# Mutations in an antibody Fv against a STAS/SEC14 domain-containing protein

Target, a STAS/SEC14 domain-containing protein from Hymenobacteraceae: MRKTYYASAGLTLDYDQGQKTAYAVWNGFLNSQEFKEATLKCLQLMEEEGVVRWLADNRKMKAIRQADQHWFVENIMPRMLQSTLRRMATLVSEDMFNKMAVDQIMQRIEQPDHLVLRDFNDEAQALAWLMMPLTEQGQRNSKESNG

Starting Fv, with heavy (HC) and light (LC) chains each numbered sequentially: VH: QVQLQQSDAELVKPGASVKISCKASGYTFTNHKMHWVKQKPEQGLEWIGYILPGSGFTKYNEKFKGKATLTADKSSSTAYMQLNSLTSEDSAVYFCKMNTRDYWGQGTTLTVSS VL: DIVMTQSQKFMSTSLGNRVSVTCKASQNIYDWLAWFQQKPGQSPKTLIYSASTRNSGVPDRFTGSGSGTDFTLTINNVQSEDLAEYFCQQHFSTPYTFGGGTKLEIK

Co-folded model of the target and the binder:
Amino acid sequence: MRKTYYASAGLTLDYDQGQKTAYAVWNGFLNSQEFKEATLKCLQLMEEEGVVRWLADNRKMKAIRQADQHWFVENIMPRMLQSTLRRMATLVSEDMFNKMAVDQIMQRIEQPDHLVLRDFNDEAQALAWLMMPLTEQGQRNSKESNG
Amino acid sequence: QVQLQQSDAELVKPGASVKISCKASGYTFTNHKMHWVKQKPEQGLEWIGYILPGSGFTKYNEKFKGKATLTADKSSSTAYMQLNSLTSEDSAVYFCKMNTRDYWGQGTTLTVSS
Amino acid sequence: DIVMTQSQKFMSTSLGNRVSVTCKASQNIYDWLAWFQQKPGQSPKTLIYSASTRNSGVPDRFTGSGSGTDFTLTINNVQSEDLAEYFCQQHFSTPYTFGGGTKLEIK
């Protein structure tokens, strides 16, 4: 059952305890204070509940300030990568600048073996992938070795 | 119902090692951090570290690096803490703890005595 | 390391009174603060997490407040079963340090 954990003008963050799945729906432009507060809430939920599945819905999110991208990479990303998280689906932003910023952030990730990150344009496809049973083979990105 | 059942009290000699267990039930073991905490009456509570049982990742308080080793057995849903080179300063009650808001084990009393 | 300070080691009160236990962090921890209750001979029990959110099954006479560096656990209408030691702990940055504790006595 999906319940709201945190809400602001720039982020609605819901959690489904049964599926250990978080839904982060981003909206508009966030100033630095709003961005820091929202991303710290995301990390806090992730750690408090032992979240394993994450939907980052960036479709309506606007540009992320460059200083905030740097702050995110240094302060949030390491802790996210060393969490219980197993899958993260990103619904790509309609804003080209947001998409570019997120892509550049994701390129700097040294991805751990247990976490798979994927981009989607279609919400139904993202959810279908996100909800697949978690296994060692599915988790280790064995997609290319389909037999 | 979530339960964390710890192993029994230990009486050991200086220089020995001990392995304290924490058996988890009532939740998916691999989806939550397992923390370990030391309590001494005069020195209060100290965070030792945590393990992510799903990946085996550990994070330690620097004070306990080399003293404590955290492991987990997914098949038995059991977390372990090994304490090495025991001294009287290691005499304490040790707790396992699921996440920041959740359940504590009942505690394991360790007495190091010559 | 972030130092968590509970300036009062002992507090004494009467049934029905309101008591406040304070906790100060040596740097900004936002609301990444939990409160625990420990009765003699027992393991700790989580009362409050995220500075102000009551854990499941905790009576609403326990409230947490504050953010940044200054945090308060308030116990309204103190009951005899509230005789315990109260600790804060931060989870913002490792090592996840505890306050020194505050023992509550009930006259």

All structures and effects described here are predictions from a structural model, and none has been verified by measurement.

Step 1. What LC Ser50Lys does to predicted binding, relative to the starting design, is reduce it sharply. Ser50, in CDR-L2, hydrogen-bonds to target Gln44 and Glu48, whereas the lysine variant cannot be placed reliably on the target. Although a positive charge might seem to suit Glu48, the site probably has room only for a short side chain. Ser50 stays.

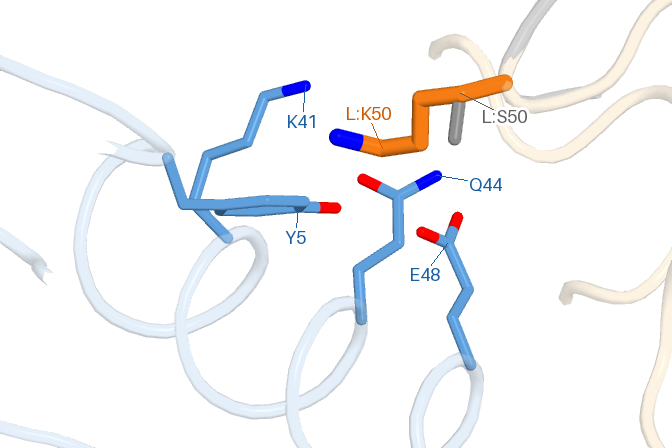
LC Ser50Lys, laid onto the earlier pose, with the old side chain in gray, the new one in orange and target Tyr5, Lys41, Gln44 and Glu48 in blue. Only one of the repeated predictions is pictured each time, with dashes for its possible hydrogen bonds; the text goes by what most predictions agree on, which may be fewer bonds.

Step 2. HC Phe57Gln appears, in the model, to impair binding to the target. The phenylalanine in CDR-H2 rests against target Gln82. With glutamine, the binder sits differently and this residue meets target Pro112 instead. The flat ring may help hold the loop against Gln82 in a way that a flexible, polar side chain cannot. The mutation is dropped.

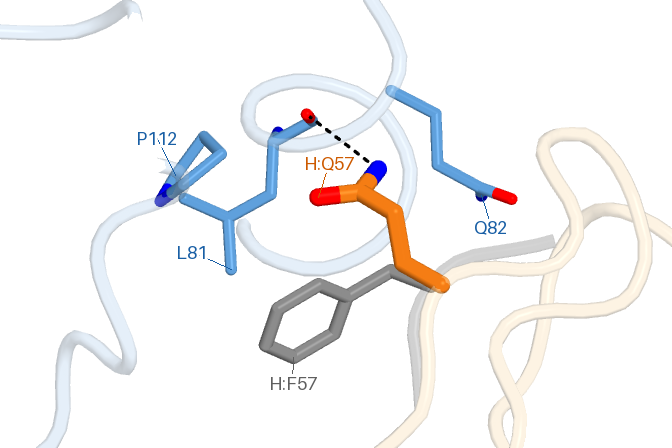
HC Phe57Gln near target Leu81, Gln82 and Pro112, with the old binder laid onto the new pose.

Step 3. Think of HC Lys33His as an upgrade to predicted binding. This CDR-H1 position trades a salt bridge with target Glu47 for a hydrogen bond to the backbone of target Gln82. HC Leu52 also loses contact with target Ser83, and HC Ser55 with target His114. A compact ring may cost less to bury and hold still than a long, charged lysine, outweighing those losses. This variant becomes the best design so far.

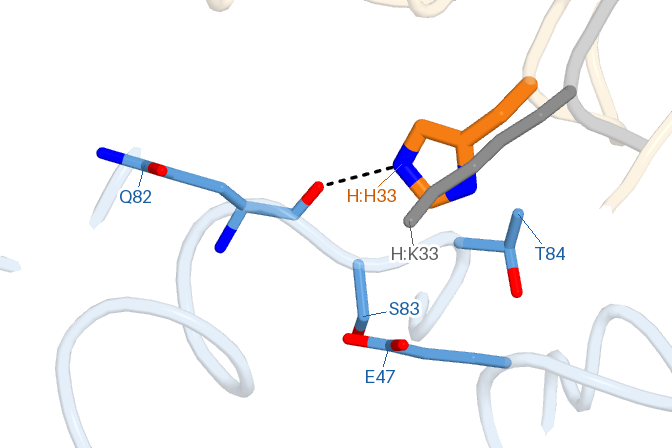
HC Lys33His with target Glu47, Gln82, Ser83 and Thr84.

Step 4. On this prediction, LC Trp32His would make binding much weaker. Trp32, in CDR-L1, lies across target Leu40, Leu43, Gln44 and Arg79, all in helices. With histidine, no dependable binding arrangement emerges. The smaller, more polar ring probably cannot cover the nonpolar surface that the indole buries. Trp32 is retained.

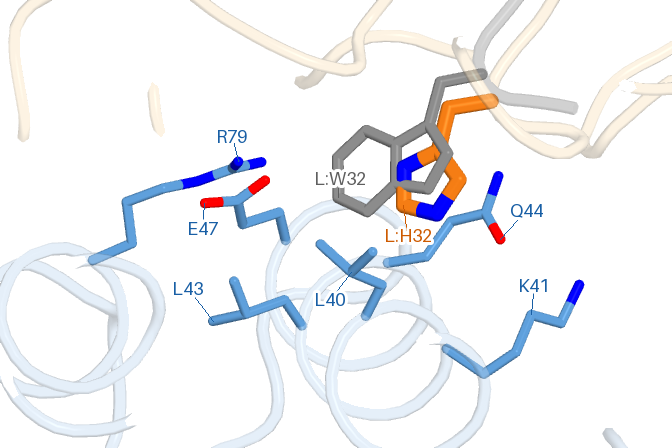
LC Trp32His among target Leu40, Leu43, Gln44 and Arg79.

Step 5. Per the model, binding after LC Asp31Ser moves downward relative to the best design so far. Asp31, in CDR-L1, forms a salt bridge with target Lys41 and a hydrogen bond with target Gln44. Serine still bonds to Gln44, adding a backbone hydrogen bond, but the salt bridge is gone. New packing of HC His33 on target Ser83 and LC Trp32 on target Glu47 does not compensate, suggesting that the charge pair matters. Asp31 stays.

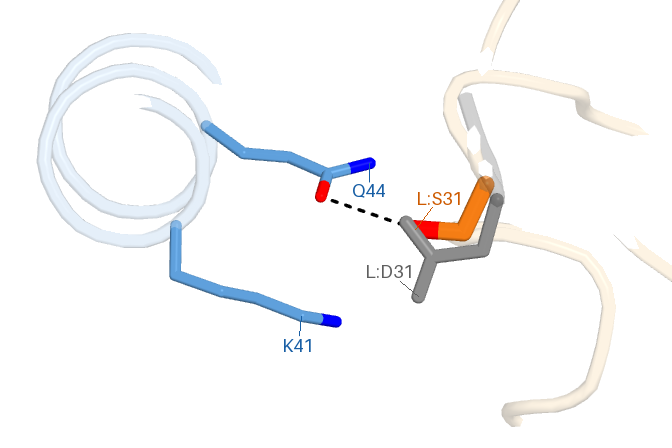
LC Asp31Ser beside target Lys41 and Gln44.

Step 6. Introduced into the binder, HC Thr30Ile gives a predicted affinity that is roughly conserved. Thr30, in CDR-H1, has no lasting contact with the target, while isoleucine reaches target Glu136. A hydrocarbon side chain against a charged loop residue probably offers little, and the mutation is not carried forward.

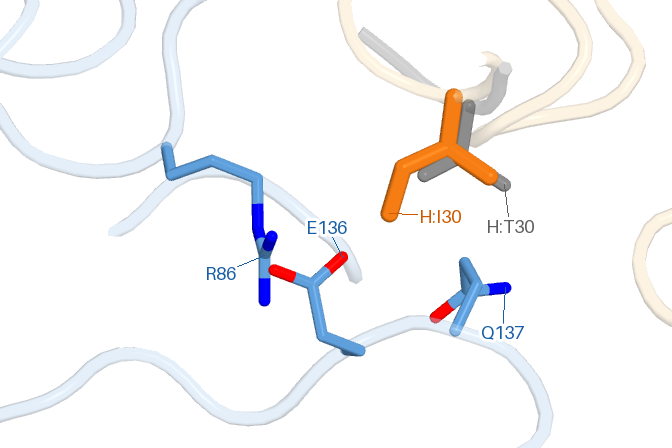
HC Thr30Ile with target Arg86, Glu136 and Gln137.

Step 7. What LC Tyr96Ile does to modelled binding is essentially nothing. Tyr96, in CDR-L3, hydrogen-bonds to target Arg79, and isoleucine makes no consistent contact. LC Tyr49 also comes off target Glu48. In exchange, HC Ser55 regains target His114, and LC Trp32 and LC His91 form hydrogen bonds to target Gln44 and Glu48, respectively. The gains and losses may cancel. Tyr96 is kept.

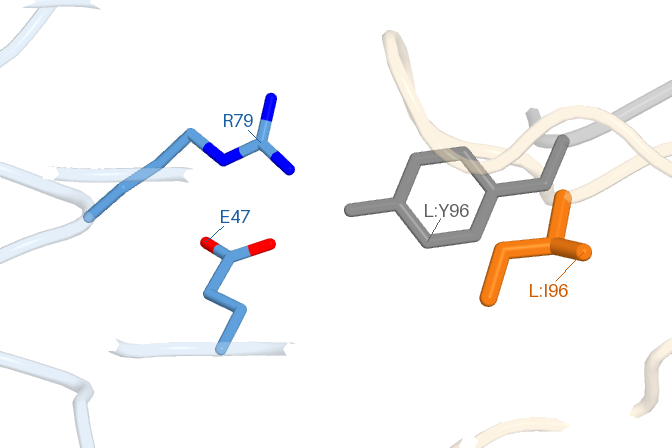
LC Tyr96Ile near target Glu47 and Arg79.

Step 8. HC Thr30Tyr appears to have no real effect on predicted binding. Unlike threonine, tyrosine leans on target Glu136, while HC His33 picks up target Ser83 and HC Ser55 picks up target His114. Neither an aliphatic nor an aromatic replacement helps here, so packing on Glu136 seems to be worth little. Thr30 remains.

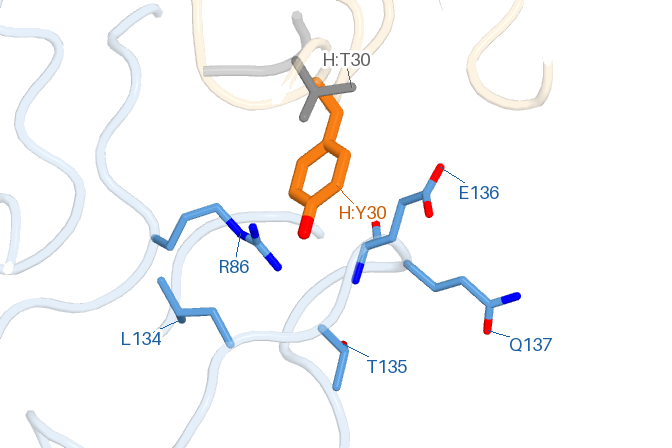
HC Thr30Tyr alongside target Arg86, Leu134, Thr135, Glu136 and Gln137.

Step 9. Think of HC Tyr50Ala as a neutral mutation for computed binding. This CDR-H2 tyrosine only grazes target Gln82, and alanine has no stable contact at all. That a whole ring can go suggests it contributes little to the interface. The best design so far is unchanged.

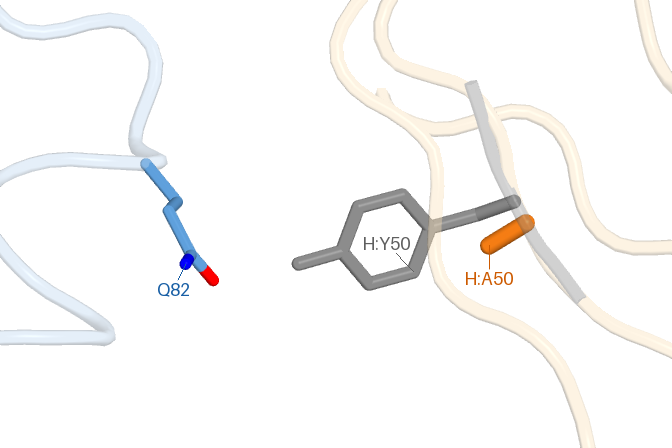
HC Tyr50Ala next to target Gln82.

Step 10. On this prediction, HC Phe57Trp would make binding weaker. Tryptophan keeps the packing against target Gln82 and extends it to target Pro112, so the contacts alone do not explain the decline. Since glutamine also does worse here, the site may prefer the particular size and nonpolar character of a phenyl ring. Phe57 stays.

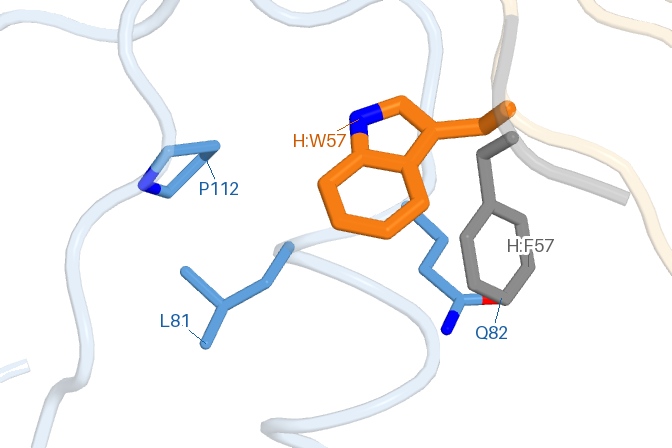
HC Phe57Trp with target Leu81, Gln82 and Pro112.

Step 11. Per the model, binding after HC Gly54Leu moves upward relative to the best design so far. Gly54, in CDR-H2, has no side chain and no persistent target contact. Leucine settles against target loop residues Arg86 and His114. It likely fills an open space, where the hydrocarbon stretch of arginine and the face of the histidine ring can both accept a nonpolar partner. The design with HC His33 and HC Leu54 is now the best design so far.

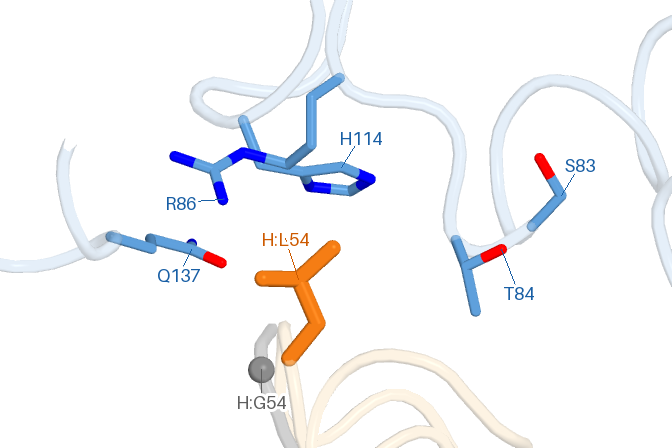
HC Gly54Leu among target Ser83, Thr84, Arg86, His114 and Gln137.

Step 12. Introduced into this design, LC Ser93Gly leaves the expected affinity about the same. Serine and glycine alike only brush target Arg79 from this CDR-L3 position, so the hydroxyl seems dispensable, and any added backbone flexibility brings no evident benefit. The mutation is not adopted.

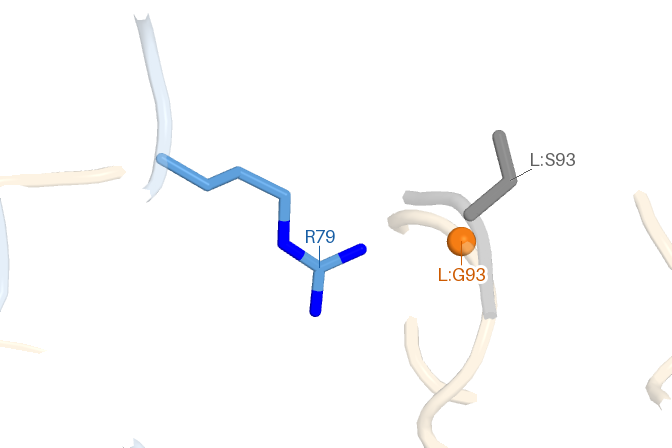
LC Ser93Gly beside target Arg79.

Step 13. What LC Tyr30Gln does to predicted binding is reduce it. Tyr30, in CDR-L1, sits against target Leu40, which glutamine scarcely reaches. A polar amide is probably a poor substitute for a broad aromatic face as cover for a leucine. Tyr30 is retained.

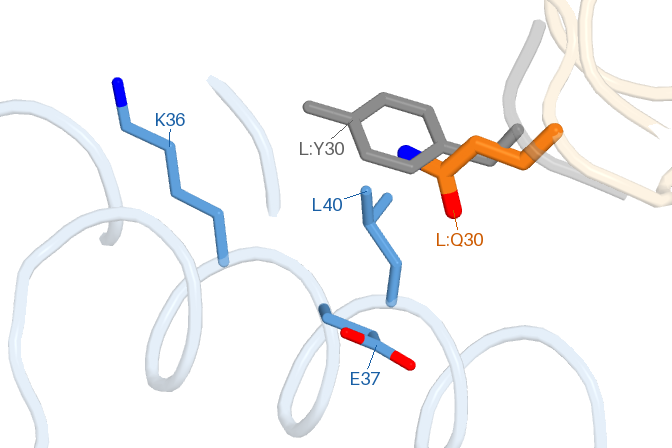
LC Tyr30Gln near target Lys36, Glu37 and Leu40.

Step 14. LC Trp32Gln appears, in the model, to impair binding severely. The mutation removes the indole that spans target Leu40, Leu43, Gln44 and Arg79, and the variant's position on the target becomes too uncertain to describe. Glutamine and histidine can both donate a hydrogen bond, as tryptophan can, so what they lack is most likely its large hydrophobic surface. Trp32 stays.

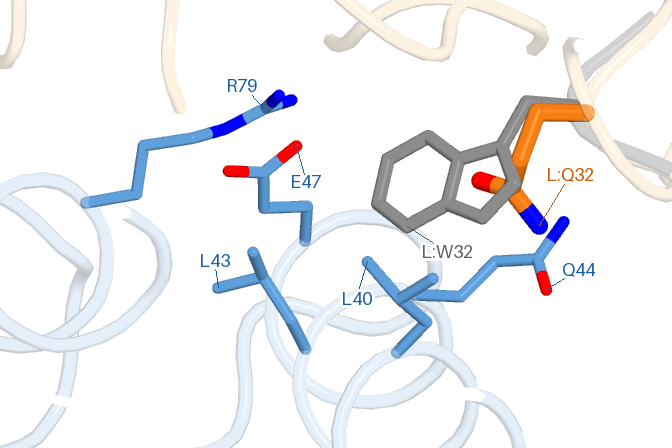
LC Trp32Gln, laid onto the earlier pose, with target Leu40, Leu43, Gln44, Glu47 and Arg79.

Step 15. Think of LC Tyr30Met as a downgrade to modelled binding. Methionine maintains contact with target Leu40 and adds target Lys41, and LC Trp32 gains a hydrogen bond to target Gln44, so lost contacts do not account for the result. Together with the glutamine variant, it suggests that a rigid ring serves better here than a flexible chain, whether polar or not. The mutation is dropped.

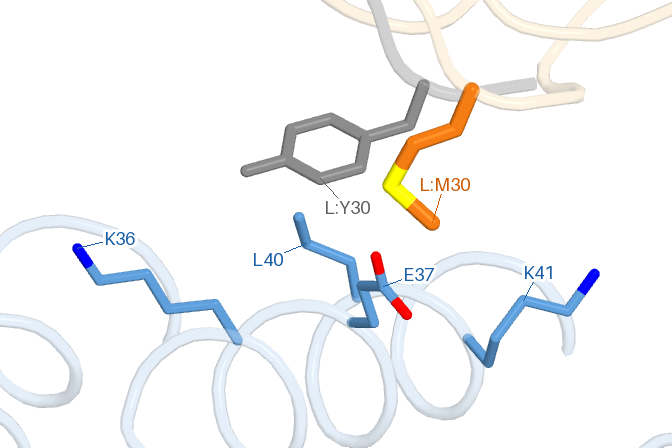
LC Tyr30Met with target Lys36, Glu37, Leu40 and Lys41.

The best design overall carries HC Lys33His and HC Gly54Leu, with the LC unchanged. It is predicted to bind far better than the starting design, and its interface is modelled with confidence.

Final sequence: VH: QVQLQQSDAELVKPGASVKISCKASGYTFTNHHMHWVKQKPEQGLEWIGYILPLSGFTKYNEKFKGKATLTADKSSSTAYMQLNSLTSEDSAVYFCKMNTRDYWGQGTTLTVSS VL: DIVMTQSQKFMSTSLGNRVSVTCKASQNIYDWLAWFQQKPGQSPKTLIYSASTRNSGVPDRFTGSGSGTDFTLTINNVQSEDLAEYFCQQHFSTPYTFGGGTKLEIK

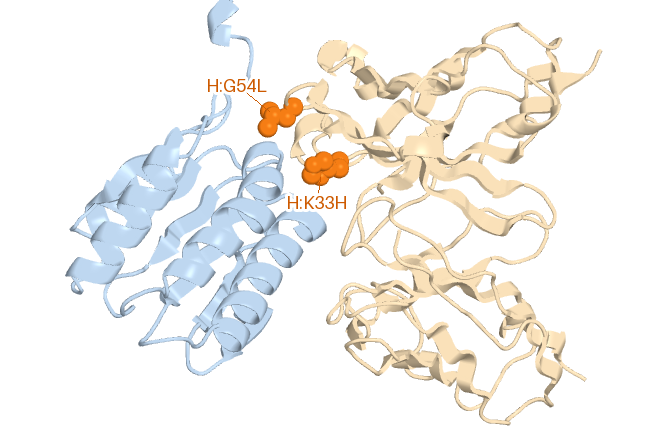
The whole final complex, with the target in pale blue, the binder in pale orange and the side chains from HC Lys33His and HC Gly54Leu as orange spheres.

Against this target, the predictions favor aromatic cover for the helical patch around target Leu40 and Leu43. LC Trp32 is central, with LC Tyr30 and the untested LC Phe92 also on Leu40. Beside that patch they favor short polar side chains: an acid at LC 31 for target Lys41, and serine at LC 50 for target Gln44 and Glu48. Other contacts in the final model come from positions never mutated: HC Arg101 pairs with target Glu49, framework residue LC Tyr49 rests on target Glu48, and LC His91 and LC Phe92 make backbone hydrogen bonds to target Arg79.

On the HC side, the predictions favor histidine at 33 for the backbone of target Gln82 and for packing on target Ser83, leucine at 54 for target Arg86 and His114, and phenylalanine at 57 against Gln82. The mutations tried at HC 30, HC 50, LC 93 and LC 96 make little difference. The predictions argue against shrinking LC Trp32, placing lysine at LC 50, removing the charge at LC 31, exchanging LC Tyr30 for a flexible chain, and making HC Phe57 either polar or bulkier. Extra contacts alone do not reliably raise predicted affinity; the shape and chemistry of the side chain seem to count for more.